Target, ribosomal RNA large subunit methyltransferase H from Metamycoplasma arthritidis: MKLNIIAVGALTKEYKTLYEIYNKKVSFFSTINLIEIKEVTEPNIELKIKKETKLILEKIPKNSKVFYMSLTGKKMKSEEFASLLCEDNLTFIIGGSNGVEEKYFDNKICFSDLTFPHQLFRVILIEQIYRGFAINNNIKYHK

Starting binder, a nanobody: DVQLQASGGGSVQAGGSLRLSCVASQNVDDFDIIGWYRQVPGSQRERVALILDDQPSYAGSVEGRFTISRDNAKNSIYLQMNNLKPEDSAVYYCRALLGDNYWGQGTQVTVSS

Predicted structure:
């Protein structure tokens, strides 16, 4: 199984530490390829979104099942999210602060109606991936 | 640093049994996750079995035939392998997580038909 995360921006030291805690746990089940896109410096928001979307699309691995993390996406419980981890090649996308051109993404997931900082959300995403592997392996980490 | 020493490999006929041992430099209950992986030449290491939150989990290809366990008194992790098949032939590695990931040096298992 190949598991990719495409995200805009870098993690600060504190969030990187939290991310790596879960990344090391996930590595018992699968290796995550983290692809960081540099945030585009562009005062025109519409153009920034277009440029960032283009950079994201260029980084999507071939033959990958793609899910964009979006407030407009399908709401899922942890068990439902875990079922996605059966794909051979899987990519999750976290857009920049202004989002993406969503028309390019057929599958979208909503974790919460709440808005989170993008760095914290990346940590939430890897924790949910770990939880999904625990569910799929009948491990009571998920209670 | 954590050190892991794997042993117990060898040659066995199909249908036979082997028990692999992995001695840790510290108490095995301290580890967040412990496990066994295997590798054939030219392939990536594949997960065989692990213990997470005191619960074992197995790859589908070995479920019902292999048992992972641990013994704190001996600082050891075990893999009991029953009903061995030629496709189980590989180098077996133990692995543990405590802050960082640690690997044993591996032990060869060869199953002849």
């Amino acid at each position: 199984m190949k598991l990719n995360i495409i995200a805009v921006g870098a993690l600060t030291k504190e969030y990187k530490t939290l991310y790596e805690i879960y990344n090391k746990k996930v590595s018992f089940f699968s290796t995550i390829n983290l692809i960081e896109i540099k945030e585009v410096t562009e005062p025109n928001i519409e153009l920034k979104i277009k440029k960032e979307t283009k950079l994201i699309l260029e980084k999507i691995p071939k033959n990958s099942k793609v899910f964009y993390m979006s407030l407009t996406g399908k709401k899922m419980k942890s068990e439902e999210f875990a079922s996605l981890l059966c794909e051979d090649n899987l990519t999750f996308i976290i857009g920049g602060s202004n989002g993406v051109e969503e028309k390019y993404f057929d599958n979208k997931i909503c974790f919460s109606d709440l808005t989170f900082p993008h760095q914290l959300f990346r940590v939430i995403l890897i924790e949910q991936i770990y939880r999904g592997f625990a569910i799929n392996n009948n491990i009571k980490y998920h209670k | 640093d954590v050190q892991l020493q794997a042993s117990g490999g060898g040659s066995v006929q199909a249908g036979g049994s082997l028990r692999l041992s992995c001695v840790a430099s510290q108490n095995v209950d301290d580890f967040d996750i412990i496990g066994w992986y295997r590798q054939v030449p030219g392939s990536q290491r594949e997960r065989v079995a692990l213990i997470l939150d005191d619960q074992p989990s197995y790859a589908g290809s070995v479920e019902g035939r292999f048992t992972i366990s641990r013994d704190n008194a001996k600082n050891s992790i075990y893999l009991q392998m029953n009903n061995l098949k030629p496709e189980d032939s590989a180098v077996y590695y133990c692995r543990a997580l405590l802050g960082d990931n640690y690997w044993g040096q591996g032990t060869q298992v060869t199953v002849s038909s």

The site combines the target's helical residues K24, K25, S27, F28, F29, Y130 and N137 with its loop residues N138 to Y141. Numbering runs sequentially along each chain, without an antibody scheme. All structures and outcomes here are computed predictions, untested by experiment. Each variant is compared with the template, the best design so far, which is initially the starting nanobody.

## Variant 1

Binder D100, in CDR3, forms a salt bridge with target K24. What follows from D to H at position 100?

Result: Predicted affinity is lower, and the model cannot place the binder reliably. Histidine is mostly uncharged, so the attraction to the lysine is probably lost.

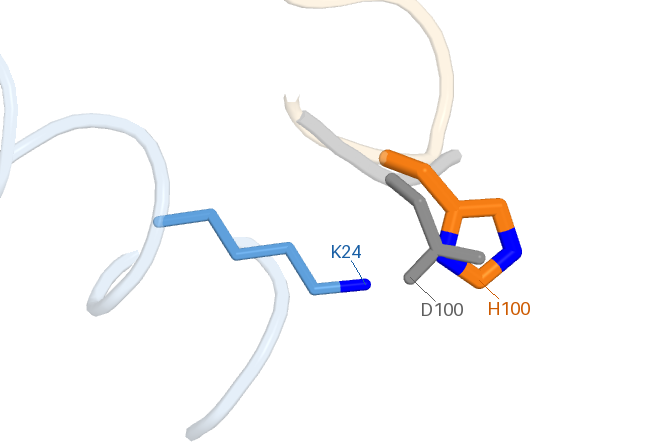
D to H at position 100 near target K24, with the old side chain gray, the new one orange and target residues blue. Here and below, any dashes link polar atoms that lie close in one sampled model; the text follows the consensus of the predictions, so the two can differ.

## Variant 2

Binder L97, also in CDR3, rests against target K24, K25 and F28. How does L to Y at position 97 fare?

Result: It scores far below the template, with no dependable binding geometry. Tyrosine's ring may be too bulky for the space between the lysine stems and F28.

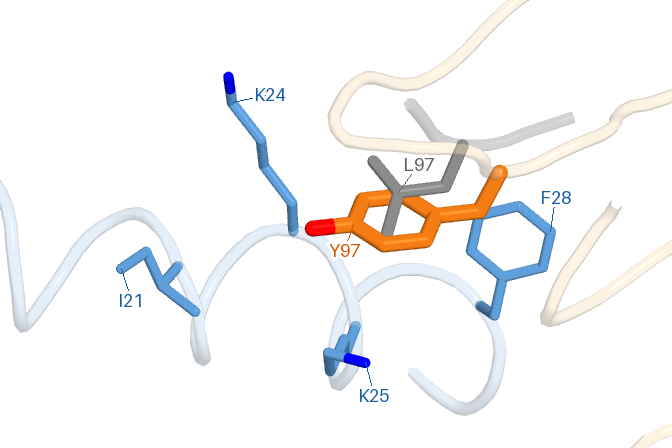
L to Y at position 97, with target I21, K24, K25 and F28.

## Variant 3

In CDR2, binder L52 lies against target Y130 and I139. What does L to P at position 52 do?

Result: The swap is predicted to be very harmful, and the binder's placement becomes uncertain. Proline offers less hydrophobic reach and may distort the CDR2 backbone.

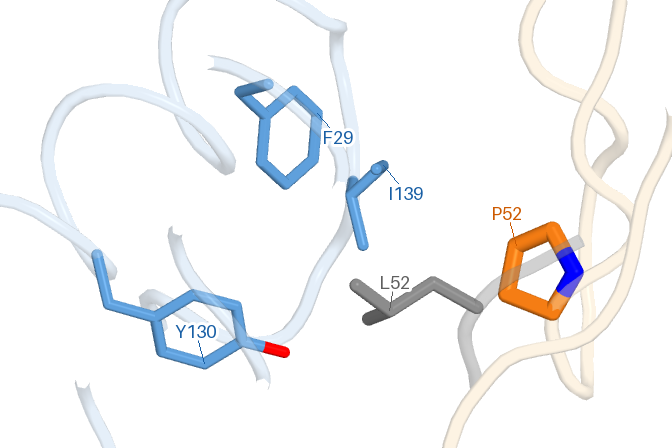
L to P at position 52, overlaid on the template's pose, with target F29, Y130 and I139.

## Variant 4

Binder R95, in CDR3, hydrogen-bonds to the side chain and backbone of target S27 and leans on F28. What about R to V at position 95?

Result: Predicted affinity is much lower, and no trustworthy complex emerges. Valine's short side chain cannot donate hydrogen bonds, which likely leaves S27 without its partner.

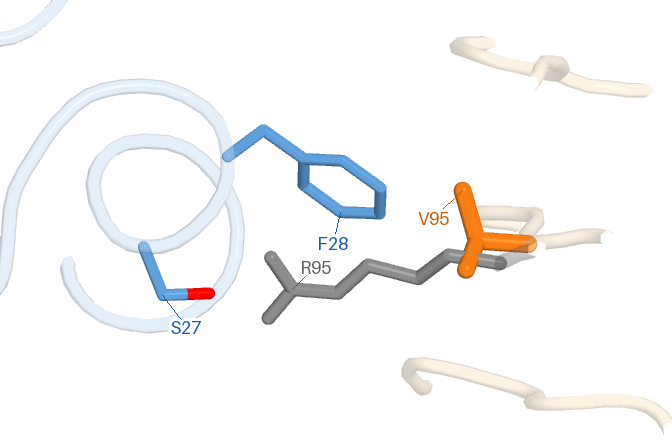
R to V at position 95, with target S27 and F28.

## Variant 5

Binder L97 covers target K24, K25 and F28. What is the effect of L to P at position 97?

Result: This is predicted to be severely damaging, leaving the docking unresolved. Proline probably covers less of the patch and may also bend CDR3.

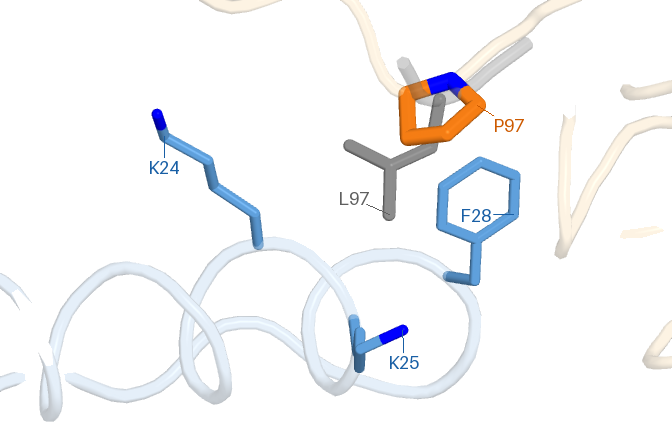
L to P at position 97, overlaid on the template's pose, with target K24, K25 and F28.

## Variant 6

The binder's CDR2 residue L50 touches target F29. How does L to I at position 50 compare?

Result: The swap is predicted to be harmless, scoring about level with the template, and is not kept. I50 still meets F29, suggesting that either hydrophobic shape serves here.

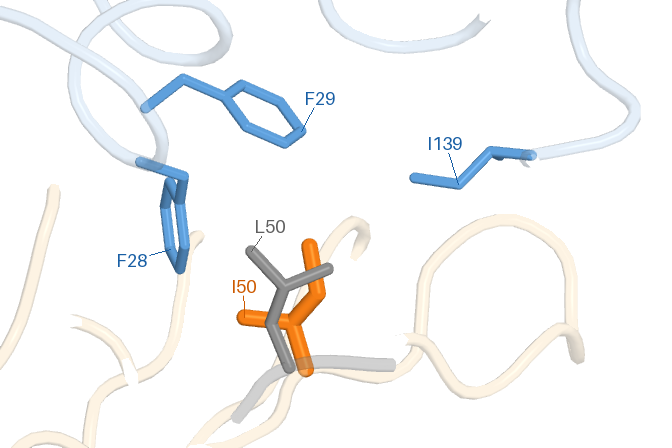
L to I at position 50, with target F28, F29 and I139.

## Variant 7

Binder L97 makes nonpolar contact with target F28 and the positively charged K24 and K25. What comes of L to D at position 97?

Result: The variant scores below the template, and its position on the target is unclear. Attraction to the lysines may partly offset the lost hydrophobic contact, which could explain a milder drop than with tyrosine or proline.

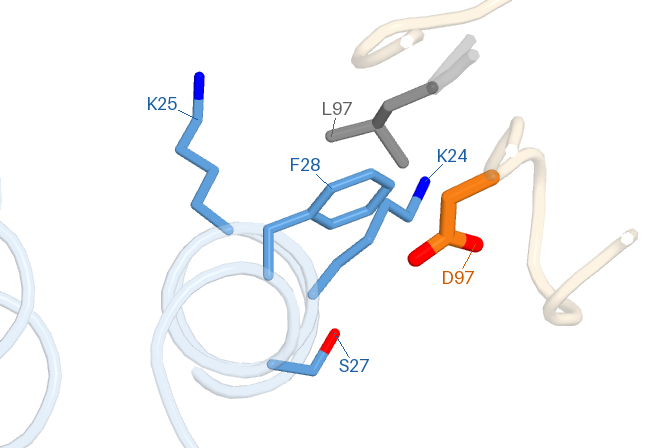
L to D at position 97, with target K24, K25, S27 and F28.

## Variant 8

In CDR1, binder I33 sits against target K25 and F28. What happens with I to K at position 33?

Result: Predicted affinity is far lower, with no reliable arrangement of the chains. A long, positive side chain may fit poorly here and repel K25.

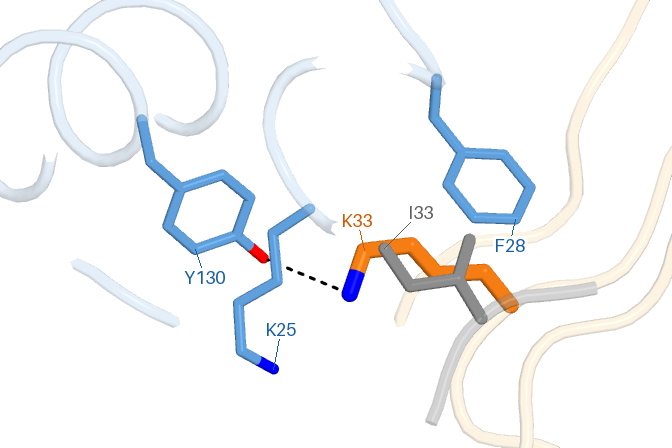
I to K at position 33, with target K25, F28 and Y130.

## Variant 9

Binder D100 pairs with target K24. How does D to E at position 100 turn out?

Result: It is predicted to be harmful. E100 retains the salt bridge, so the contacts alone do not explain the decline. The longer, more flexible side chain may make the pairing less favorable.

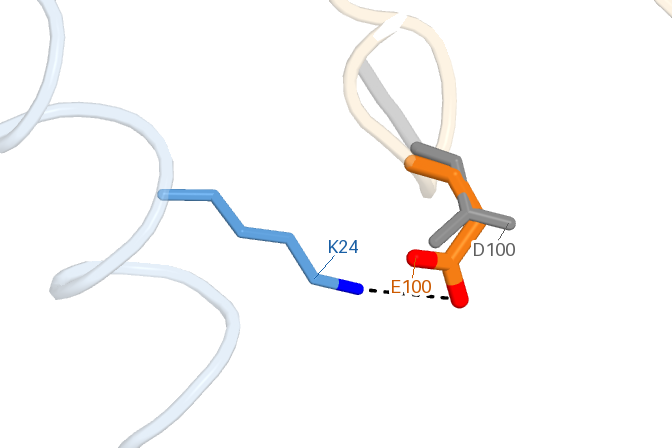
D to E at position 100, with target K24.

## Variant 10

Binder L97 nestles among target K24, K25 and F28. Where does L to F at position 97 land?

Result: It scores far below the template, and the model settles on no clear binding mode. Since phenylalanine fares like tyrosine, the ring is a likelier problem than the hydroxyl.

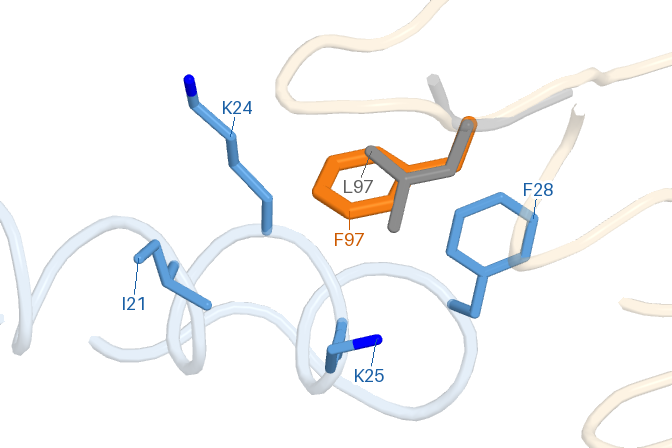
L to F at position 97, overlaid on the template's pose, with target I21, K24, K25 and F28.

## Variant 11

Binder D100 offers a negative charge to target K24. What does D to S at position 100 bring?

Result: Predicted affinity is lower, and the modelled complex is doubtful. Serine's neutral hydroxyl is presumably a poor substitute for a carboxylate.

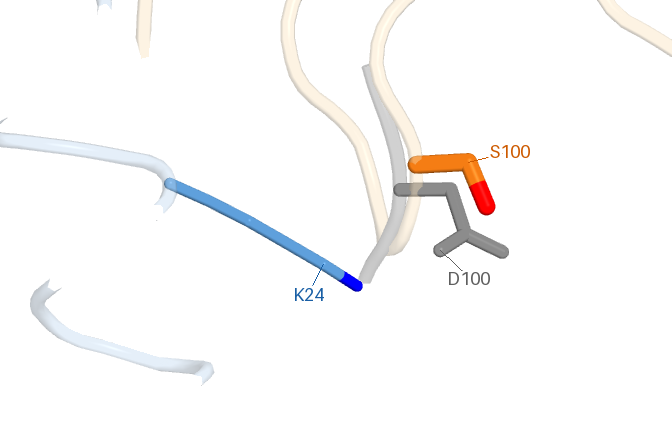
D to S at position 100, with target K24.

## Variant 12

Starting again from binder D100 and its ion pair with target K24, what about D to T at position 100?

Result: The swap is predicted to be highly damaging, with no secure placement. Threonine also removes the charge, and its branching may strain the loop, though that is conjecture.

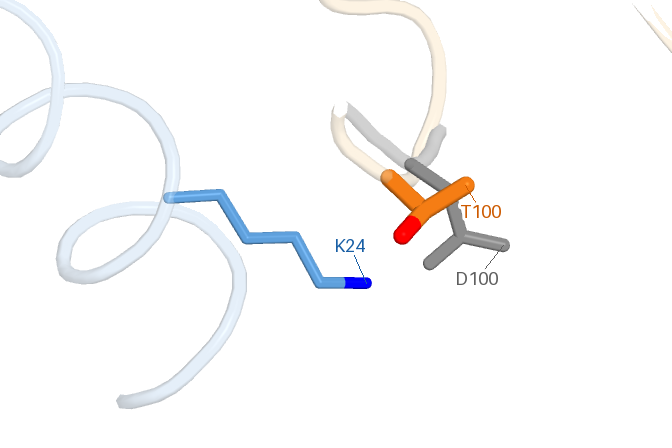
D to T at position 100, overlaid on the template's pose, with target K24.

## Variant 13

Binder I33 contacts target K25 and F28. How is I to L at position 33 received?

Result: The variant scores far below the template, and its docking is unreliable. Leucine is similarly hydrophobic but branches farther out, so shape may be the issue.

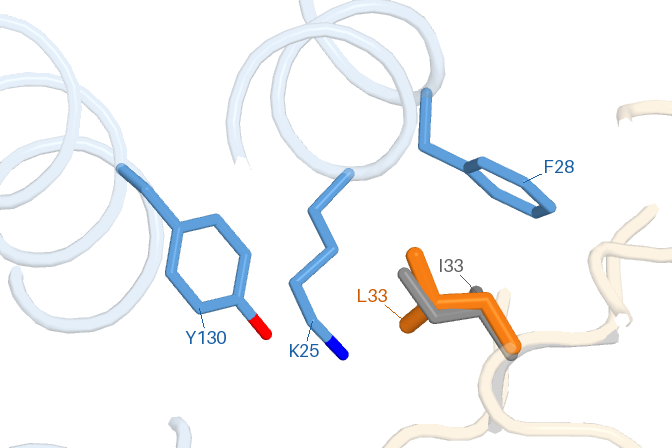
I to L at position 33, with target K25, F28 and Y130.

## Variant 14

With binder I33 still against target K25 and F28, what follows from I to N at position 33?

Result: The swap is predicted to be tolerated, with no clear gain, so the template stays. N33 only grazes those residues, and the interface shifts. Binder D53 gains a salt bridge to target K25 and a hydrogen bond to Y130, while binder L52 reaches F28. Meanwhile, binder Y37 and L97 lose their packing against target F28 and K25 respectively, and binder Q55 loses its hydrogen bond to the K140 backbone. These changes may cancel out, with the smaller asparagine allowing an adjustment that leucine and lysine do not.

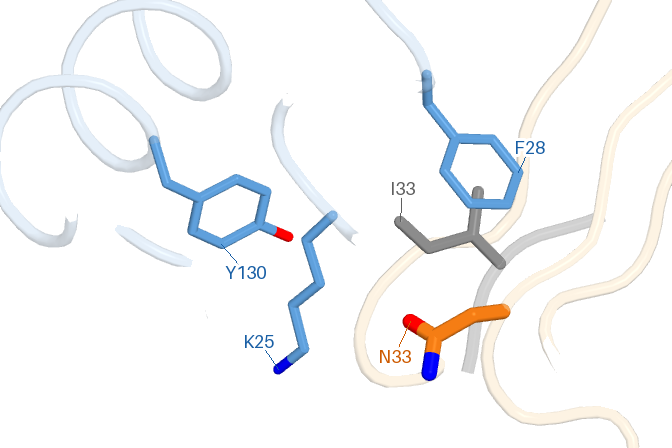
I to N at position 33, with target K25, F28 and Y130.

## Variant 15

Binder L52 touches target Y130 and I139. What is the outcome of L to I at position 52?

Result: Predicted affinity is higher, and this variant becomes the template. I52 keeps I139 and exchanges Y130 for F29. Branching closer to the backbone may fit this hydrophobic patch better.

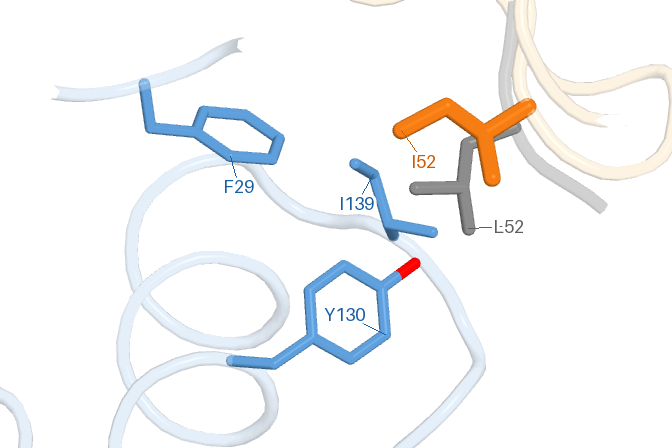
L to I at position 52, with target F29, Y130 and I139.

## Variant 16

In the template carrying I52, binder D53 of CDR2 has no consistent contact with the target. What does D to E at position 53 do?

Result: The swap is predicted to be advantageous and is kept. E53 hydrogen-bonds to target Y130 and lies against I139 and Y141, while binder I52 now touches Y130 too. The extra methylene probably supplies the reach that aspartate lacks in this pose.

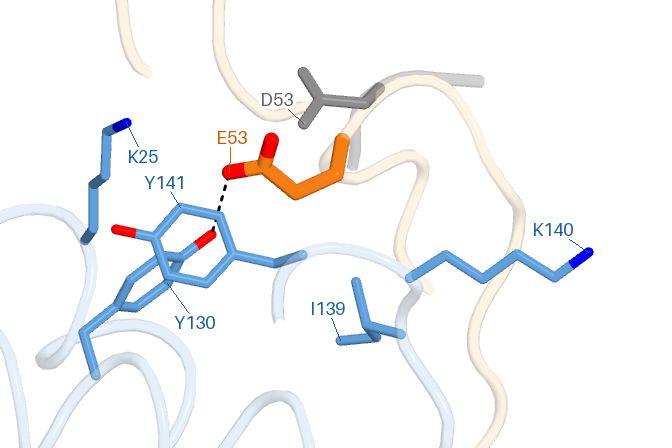
D to E at position 53, with target K25, Y130, I139, K140 and Y141.

## The overall best design

The best design combines L to I at position 52 with D to E at position 53. It scores far above the starting nanobody, with moderate confidence in the predicted interface.

Its sequence: DVQLQASGGGSVQAGGSLRLSCVASQNVDDFDIIGWYRQVPGSQRERVALIIEDQPSYAGSVEGRFTISRDNAKNSIYLQMNNLKPEDSAVYYCRALLGDNYWGQGTQVTVSS

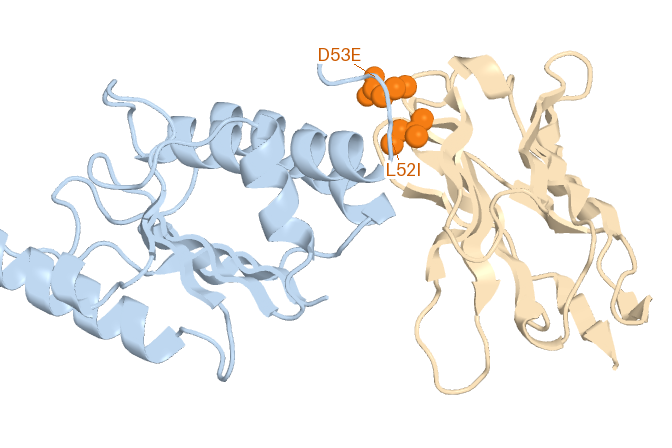
The whole final complex, with the target pale blue, the binder pale orange and side chains that differ from the start as orange spheres.

## What this target wants

The predictions favor aliphatic side chains around target F28, F29 and I139: leucine at binder position 97, isoleucine at 52, leucine or isoleucine at 50, and isoleucine at 33, where asparagine is also tolerated.

For polar contacts, they favor binder R95 facing target S27, the short acid D100 facing K24, and the longer acid E53 reaching Y130. The binder's framework Y37 and R47 and its CDR2 Q55 and S57 also contact the target, as does the G99 backbone, but no variant probes them.

The predictions argue against aromatic rings or aspartate at binder position 97, proline at 52 or 97, lysine or leucine at 33, valine at 95, and every replacement tried at 100. Even similar side chains are not reliably interchangeable, so length and branching appear to matter alongside charge and hydrophobicity.